Designing a minibinder against an ArsR-type protein

The surface our binder covers is mostly helical, with strands along one edge. It mixes lysines and an arginine with serines, a glutamine and a few nonpolar side chains. It belongs to an HTH arsR-type domain-containing protein from unclassified Thermoplasmatales.

The target sequence, possibly one domain of that protein: MQTQDVLGELNDYAGIFKLLGDPTRLHIMAILNLKELCVCELVELLSLSQSNISQHLAKLRSYSLVRERKEAQWIYYSINWERTTLLKEIMGLIRLDKDEIDAIMSFSRKDKCKI

The starting binder, of 86 residues: EPDYTDEEIEELVKYLTAQDKKDLLDVFKVSAEEDESPEAEEIKATPASKLTDEQLLYILRFLREEDPVFYFTILNNARERKKAAQ

Predicted starting complex, target first:
């Protein structure tokens, strides 16, 4: 591995750690690890404003940690597992509360996303 | 890691995608919530697709101080696009 390749990887890892060093962004990633969700579902689950959730997603998307999938009028977010193998290692260490897992897995678009 | 010069930022604005502009605006609305200047208020009321280069530069200069990680992320991506276009 060339010296510049090593420095590039370290800078990339540092960026990932800085982005995930925000509790809200890490929580969003932990939720998305369980299920692909749209903004309104994240708003409901986290009880934060839509503008707050949207700006966190903008930061995650800009660093390619999440990707979007458009379906009709909805935009769904999922983790971009192809970004780096480091991401699987990080997300594998995070444990959500059982009640939160149950709430996330029971979510229905028709029941939670109204516009 | 060297900061971008004002001249470099002005050039890289030409390589921002529509998604970059939306992401910049989404972050700016939260980060600059307390900036009540006429420039900031006009930006917050402008659709991302209609932001001028001058308004995008305002956002980037603001975020250079307020959210340097995001600032560098956007500009580094734009620099990579510029490299790929050459």
């Amino acid at each position: 591995m060339q010296t510049q390749d090593v420095l590039g990887e370290l800078n990339d890892y540092a960026g990932i750690f800085k982005l995930l060093g925000d509790p809200t962004r890490l929580h969003i990633m932990a939720i998305l690890n369980l299920k692909e969700l749209c903004v309104c579902e994240l708003v409901e689950l986290l009880s934060l404003s839509q503008s707050n959730i949207s700006q966190h997603l903008a930061k995650l998307r800009s660093y390619s940690l999440v990707r979007e999938r458009k379906e009709a009028q909805w935009i769904y977010y999922s983790i971009n597992w192809e970004r780096t193998t480091l991401l699987k290692e990080i997300m594998g260490l995070i444990r959500l509360d059982k009640d939160e897992i149950d709430a996330i897995m029971s979510f229905s678009r028709k029941d939670k996303c109204k516009i | 890691e060297p900061d971008y010069t004002d001249e470099e930022i002005e050039e890289l604005v030409k390589y921002l995608t529509a998604q970059d502009k939306k992401d910049l605006l989404d972050v700016f609305k939260v980060s600059a919530e307390e900036d009540e200047s006429p420039e900031a208020e006009e930006i917050k009321a402008t659709p991302a697709s209609k932001l001028t280069d001058e308004q995008l530069l305002y956002i980037l200069r603001f975020l250079r101080e307020e959210d340097p990680v995001f600032y560098f992320t956007i500009l580094n991506n734009a620099r990579e696009r510029k490299k790929a276009a050459q």

The binder meets this surface with its second and fifth helices and a loop. Each round makes substitutions in the best binder so far, the incumbent. All structures and binding effects here are computed, presumably sensible estimates rather than measurements.

Q: In round one, does changing phenylalanine 70 to arginine and isoleucine 74 to methionine improve binding, or is it a liability?

A: It is predicted to be a severe liability. Phe70, on the fifth helix, rests against the target's Lys59 and Ser62, while Ile74 only grazes that serine. The variant finds no reliable placement. Putting a positive charge beside a lysine is a plausible cause.

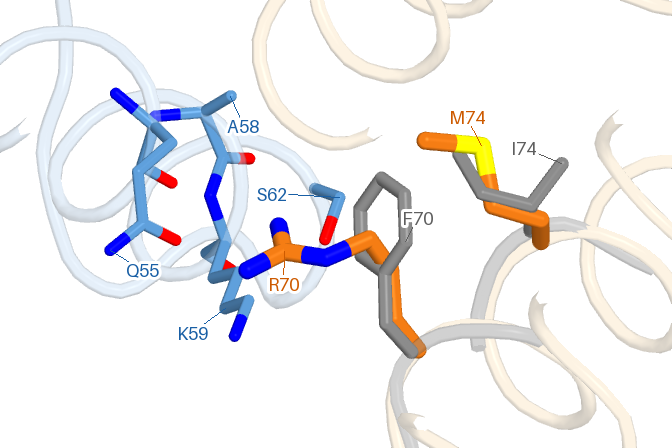
Phenylalanine 70 to arginine and isoleucine 74 to methionine are overlaid on the earlier pose, with old side chains gray, new ones orange, and target residues, including Lys59 and Ser62, blue. Each close-up shows one of several predicted models, with close polar atoms joined by dashes; the text follows the consensus of the predictions, so the two can differ.

Q: Rank phenylalanine 70 to proline plus asparagine 77 to histidine against the incumbent: which binds more strongly?

A: The incumbent, by a wide predicted margin. Its Asn77 hydrogen-bonds to the backbone of target Ser62. The variant's position is uncertain, but histidine may spoil that bond, and proline removes the ring at 70 and may distort the helix.

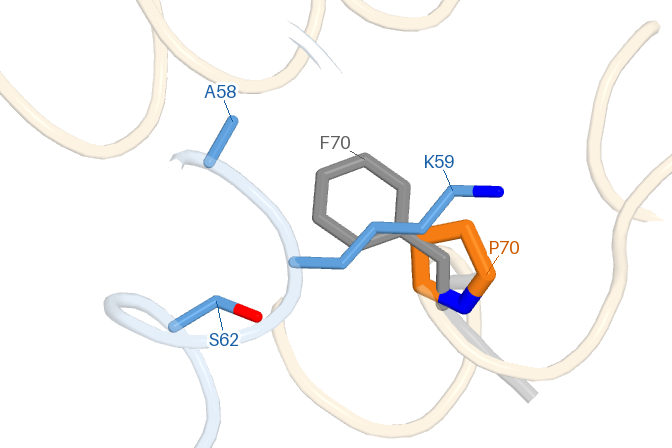
Phenylalanine 70 to proline is overlaid near target Lys59 and Ser62.

Q: With aspartate 23 to serine and phenylalanine 70 to valine, is the binder stronger or weaker?

A: Much weaker, as modelled, with no convincing docking. Asp23, on the second helix, touches target Ala58 and forms a salt bridge with target Arg61. Serine lacks that charge, and valine probably cannot fill the space Phe70 leaves.

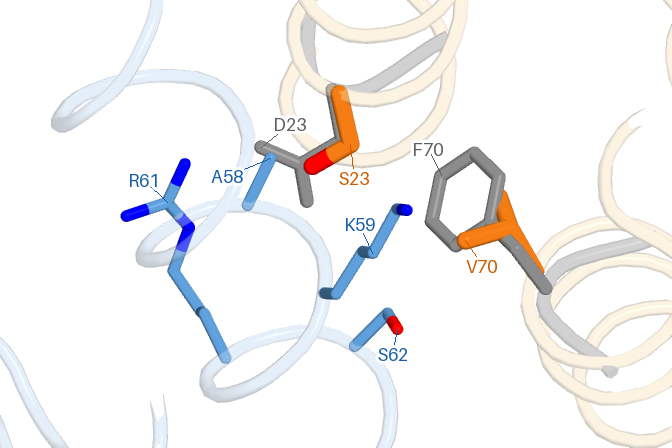
Aspartate 23 to serine and phenylalanine 70 to valine are overlaid near target Ala58, Lys59, Arg61 and Ser62.

Q: What do you predict for target engagement after aspartate 67 to asparagine and asparagine 77 to phenylalanine?

A: Far weaker engagement is expected, and no clear complex emerges. The loop's Asp67 pairs with target Lys59. Asparagine keeps its shape without its charge, while a phenyl ring at 77 cannot make the hydrogen bond. Either loss could matter.

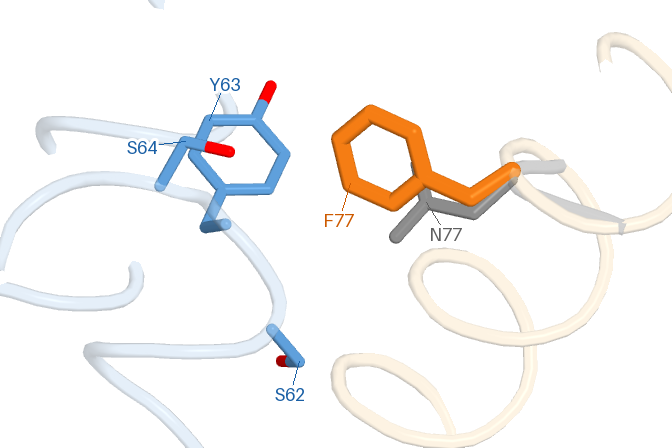
Asparagine 77 to phenylalanine is overlaid near target Ser62, Tyr63 and Ser64.

Q: Would glutamine 19 to glutamate with lysine 83 to arginine be preferred over the incumbent?

A: No, the incumbent is predicted to bind better. Glu19 keeps glutamine's contact with target Arg61 and adds a salt bridge, but it also sits near target Glu68, whose like charge may offset the gain. Neither residue at 83 contacts the target steadily.

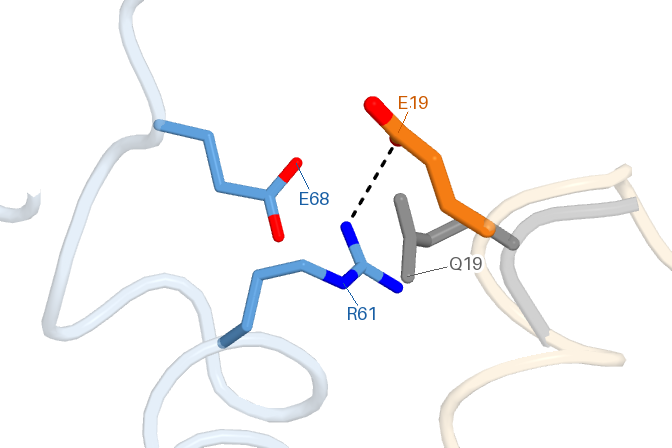
Glutamine 19 to glutamate appears with target Arg61 and Glu68.

Q: After aspartate 26 to proline and isoleucine 74 to methionine, does the binder hold on more or less avidly?

A: Less avidly, the prediction suggests. Pro26 keeps aspartate's contact with target Ser54 and adds target Gln55, while Met74 still only brushes target Ser62. Proline's cost inside a helix may outweigh the extra contact.

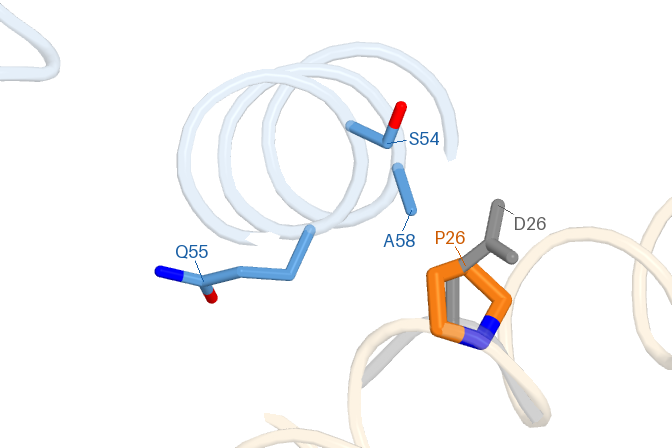
Aspartate 26 to proline appears with target Ser54, Gln55 and Ala58.

Q: Does aspartate 67 to alanine with valine 69 to glutamine improve binding, or is it a liability?

A: It is a major computed liability, leaving the binder without a dependable position. Alanine cannot pair with target Lys59, and polar glutamine may be a poor replacement for Val69, which leans on target Lys18.

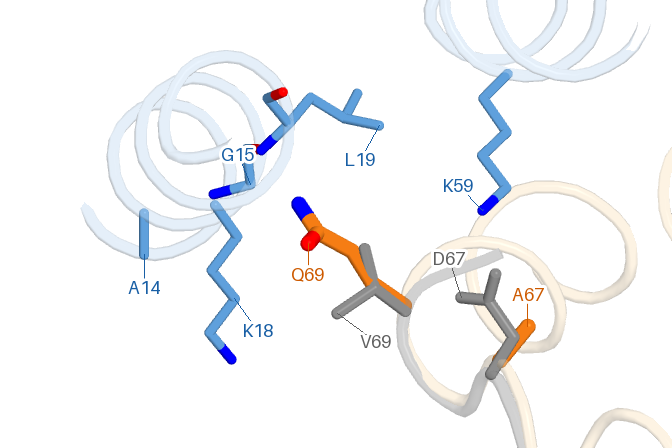
Aspartate 67 to alanine and valine 69 to glutamine are overlaid near target Lys18, Leu19 and Lys59.

Q: Rank aspartate 23 to methionine plus valine 30 to threonine against the incumbent: which binds more strongly?

A: The prediction heavily favors the incumbent and cannot place the variant. Methionine forfeits the charge pairing with target Arg61. Threonine brings a hydroxyl, perhaps costly to bury, to where Val30 meets target Ser51 and Gln55.

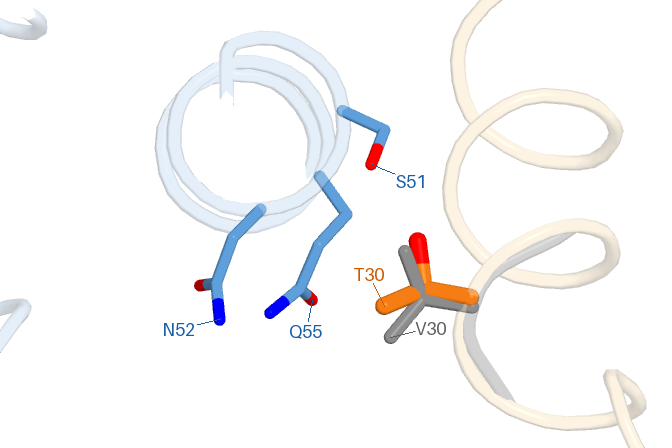
Valine 30 to threonine is overlaid near target Ser51, Asn52 and Gln55.

Q: With glutamine 19 to asparagine and aspartate 26 to methionine, is the binder stronger or weaker?

A: Much weaker, by prediction. Yet Asn19 still touches target Arg61, and Met26 retains target Ser54 while gaining target Gln55. These contacts do not explain the drop.

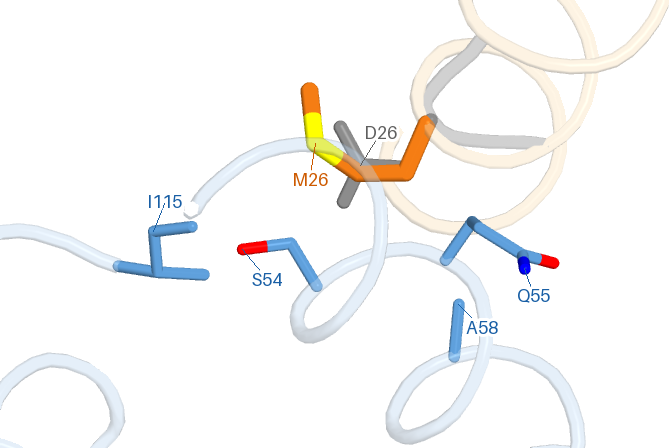
Aspartate 26 to methionine appears with target Ser54, Gln55, Ala58 and Ile115.

Q: What do you predict for engagement after aspartate 26 to serine and valine 69 to leucine?

A: Stronger engagement is expected, so both substitutions pass into a new incumbent. Leu69 keeps valine's contact with target Lys18 and reaches target Leu19, plausibly burying more nonpolar surface. Ser26 trades packing against target Ser54 for light touches on the target's Ser54, Gln55 and Ala58. We cannot separate their contributions.

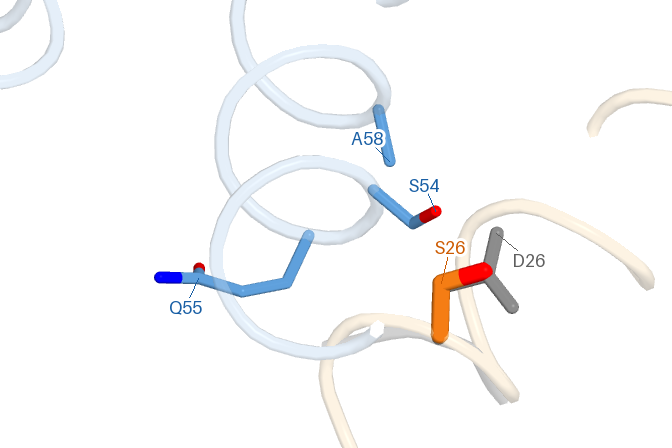
Aspartate 26 to serine appears with target Ser54, Gln55 and Ala58.

Q: Would aspartate 23 to tyrosine with aspartate 67 to glutamine be preferred over this incumbent?

A: No, its modelled binding is far poorer and its docking unresolved. The binder gives up the acidic partners of both target Arg61 and target Lys59, which probably help orient it.

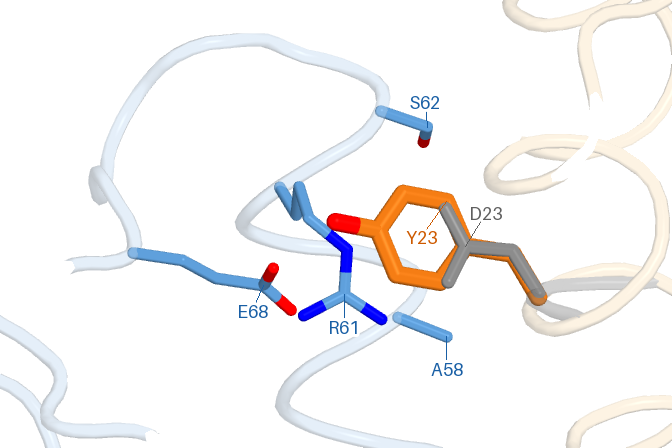
Aspartate 23 to tyrosine is overlaid near target Ala58 and Arg61.

Q: After serine 26 to glutamate and aspartate 67 to phenylalanine, is binding more or less avid?

A: Far less avid, as computed, with no trustworthy arrangement. The bridge to target Lys59 again loses its acid, and glutamate may crowd the target helix that Ser26 only skims.

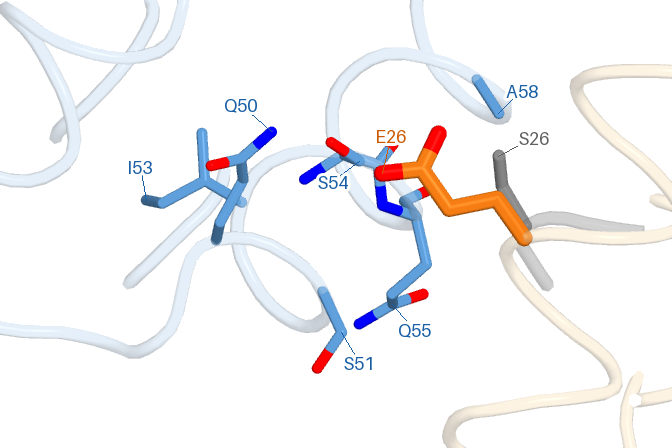
Serine 26 to glutamate is overlaid near target Ser54, Gln55 and Ala58.

Q: Does serine 37 to alanine with threonine 73 to tyrosine improve binding, or is it a liability?

A: It is a large predicted liability, and the pose becomes doubtful. Ser37 lies in a loop with no lasting target contact, whereas Thr73 fits against target Ser62 and Tyr63. Tyrosine may be too bulky for that spot.

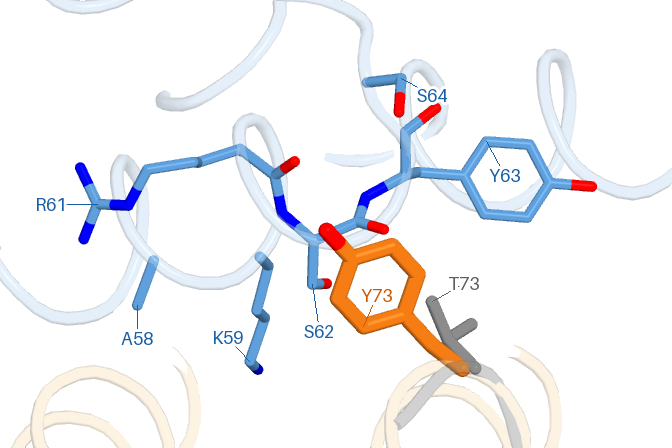
Threonine 73 to tyrosine is overlaid near target Ser62 and Tyr63.

Q: Rank leucine 69 to valine plus threonine 73 to phenylalanine against the incumbent: which binds more strongly?

A: The incumbent is modelled as far stronger, and the variant has no settled placement. Valine presumably gives up leucine's reach to target Leu19, while another ring at 73 may crowd target Ser62 and Tyr63.

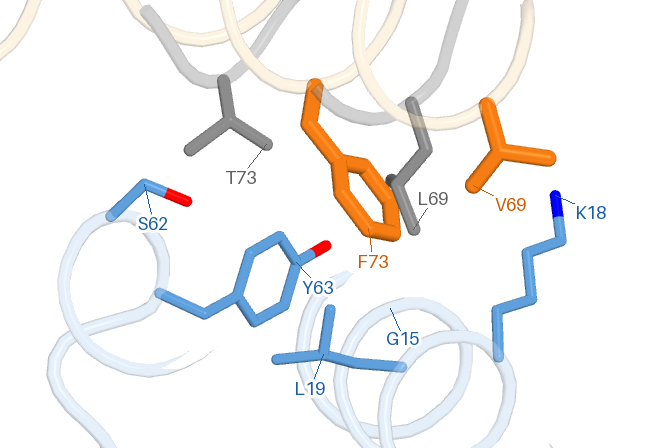
Leucine 69 to valine and threonine 73 to phenylalanine appear with target Lys18, Leu19, Ser62 and Tyr63.

Q: With glutamine 19 to glutamate and leucine 69 to phenylalanine, is the binder stronger or weaker?

A: Stronger, by prediction, and both substitutions join the incumbent. Phe69 keeps the target's Lys18 and Leu19 and adds its Gly15 and Tyr63. A broad ring plausibly suits the room that glycine leaves on a helix. Glu19 touches target Arg61 as glutamine does, here without a salt bridge. Since Glu19 also features in round five's setback, the ring is the likelier contributor, though it is never tested alone.

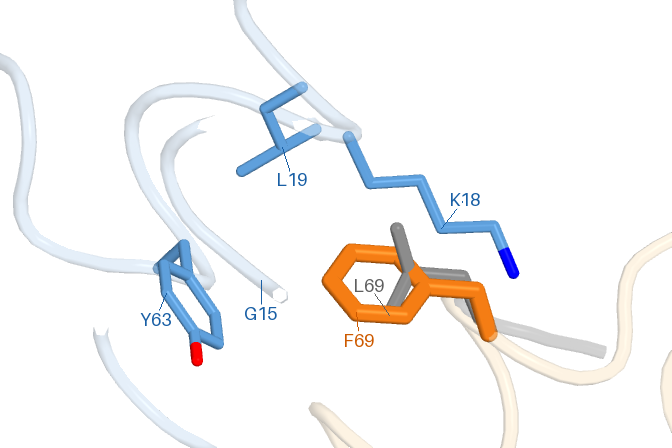
Leucine 69 to phenylalanine appears with target Gly15, Lys18, Leu19 and Tyr63.

Q: What do you predict for engagement after glutamate 1 to leucine and asparagine 77 to threonine?

A: Much weaker engagement is expected, with no credible docking. Glu1 has no regular target partner, so suspicion falls on Thr77, which may be too short to keep asparagine's hydrogen bond to the backbone of target Ser62.

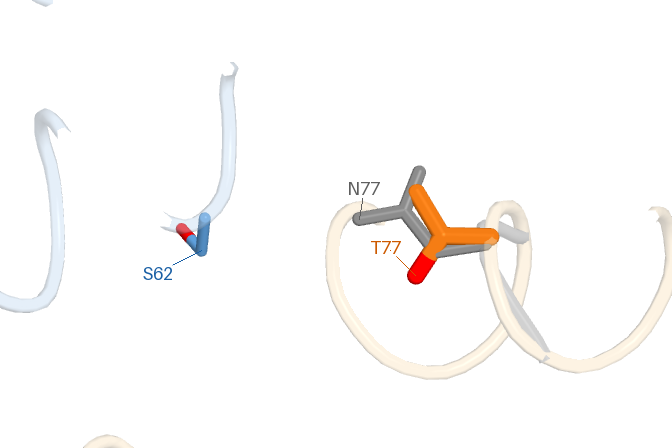
Asparagine 77 to threonine is overlaid near target Ser62.

Q: Would phenylalanine 69 to isoleucine with phenylalanine 70 to tyrosine be preferred over the incumbent?

A: No, predicted binding falls sharply and the fit becomes uncertain. Isoleucine probably covers less of the patch around target Leu19, and tyrosine's hydroxyl may find no room beside target Lys59 and Ser62.

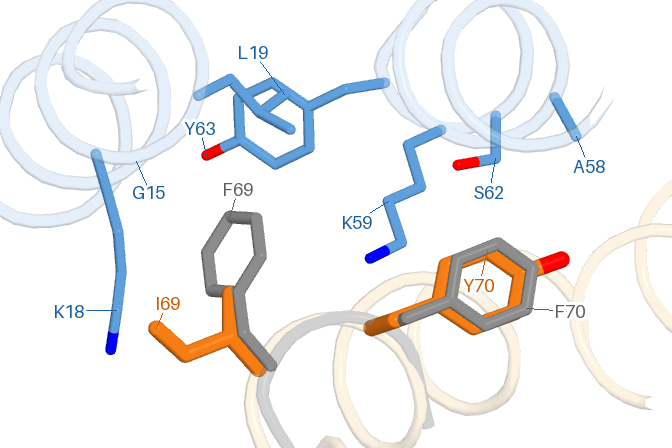
Phenylalanine 69 to isoleucine and phenylalanine 70 to tyrosine are overlaid near target Lys18, Leu19, Lys59 and Ser62.

Q: After glutamate 19 to arginine and phenylalanine 70 to isoleucine, is binding more or less avid?

A: Much less avid, as modelled, with no well-defined complex. Arg19 could repel target Arg61, and branched isoleucine may not reproduce a flat ring's fit against target Lys59 and Ser62.

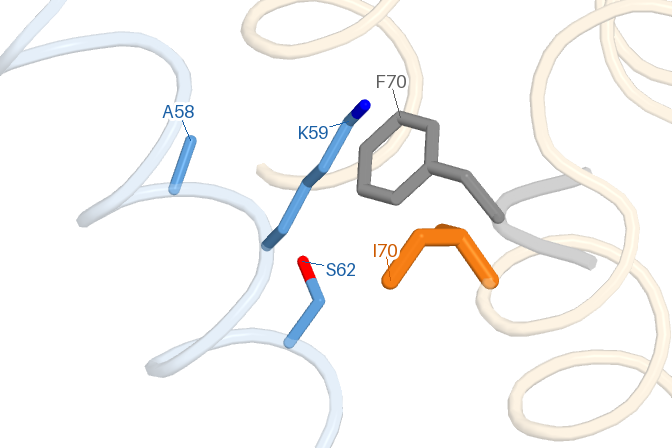
Phenylalanine 70 to isoleucine appears with target Ala58, Lys59 and Ser62.

Q: Does lysine 22 to glutamate with serine 26 to alanine improve binding, or is it a liability?

A: It is computed to be a serious liability, without a reliable pose. Lys22 lies near the like charge of target Arg61, but in this incumbent it also forms a salt bridge with target Glu68, which glutamate would probably repel. Alanine also removes the hydroxyl of Ser26, now resting on target Ser54.

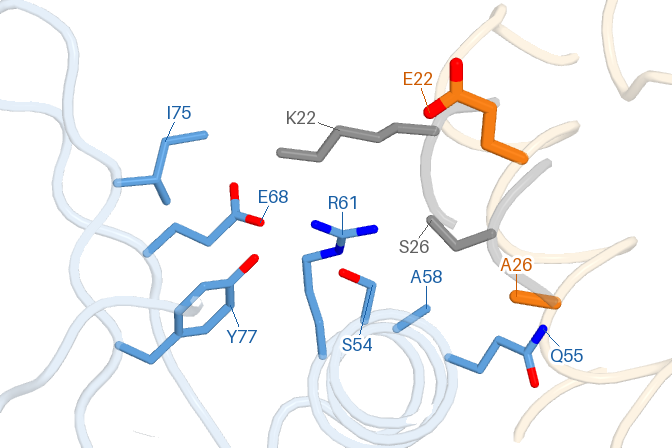
Lysine 22 to glutamate and serine 26 to alanine are overlaid near target Ser54, Arg61 and Glu68.

The best design overall comes from round fifteen and is predicted to bind far better than the start, with a confidently modelled interface. Its net substitutions are glutamine 19 to glutamate, aspartate 26 to serine and valine 69 to phenylalanine.

Its sequence: EPDYTDEEIEELVKYLTAEDKKDLLSVFKVSAEEDESPEAEEIKATPASKLTDEQLLYILRFLREEDPFFYFTILNNARERKKAAQ

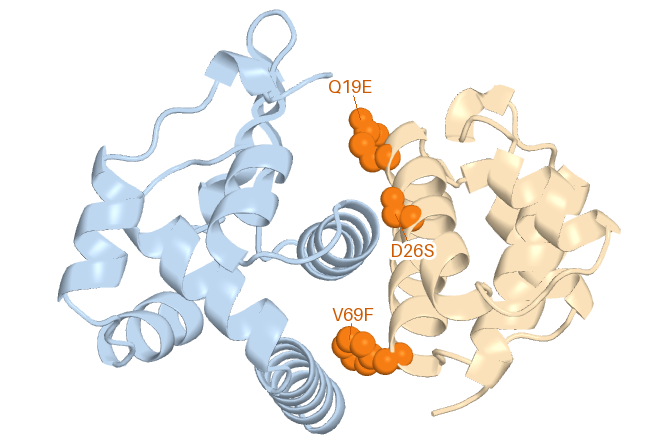
The final complex shows the target in pale blue and the binder in pale orange, with side chains that differ from the start as orange spheres.

So what does this target want? Substitutions come in pairs here, so each lesson is an inference. On the binder's fifth helix, the predictions favor a large nonpolar ring at 69 over the target's Gly15, Lys18, Leu19 and Tyr63, and phenylalanine at 70 against its Lys59 and Ser62. They also favor a compact Thr73, and Asn77 to bond with the target's backbone.

Among charges, they favor binder Asp23, Asp67 and Lys22, opposite target Arg61, Lys59 and Glu68 respectively. The binder's second helix completes the interface with Glu19, a small Ser26, and nonpolar valines at 30 and the untested 27. The predictions argue against removing those salt bridges, replacing Phe70, putting rings at 73 or 77, and placing proline in either contacting helix.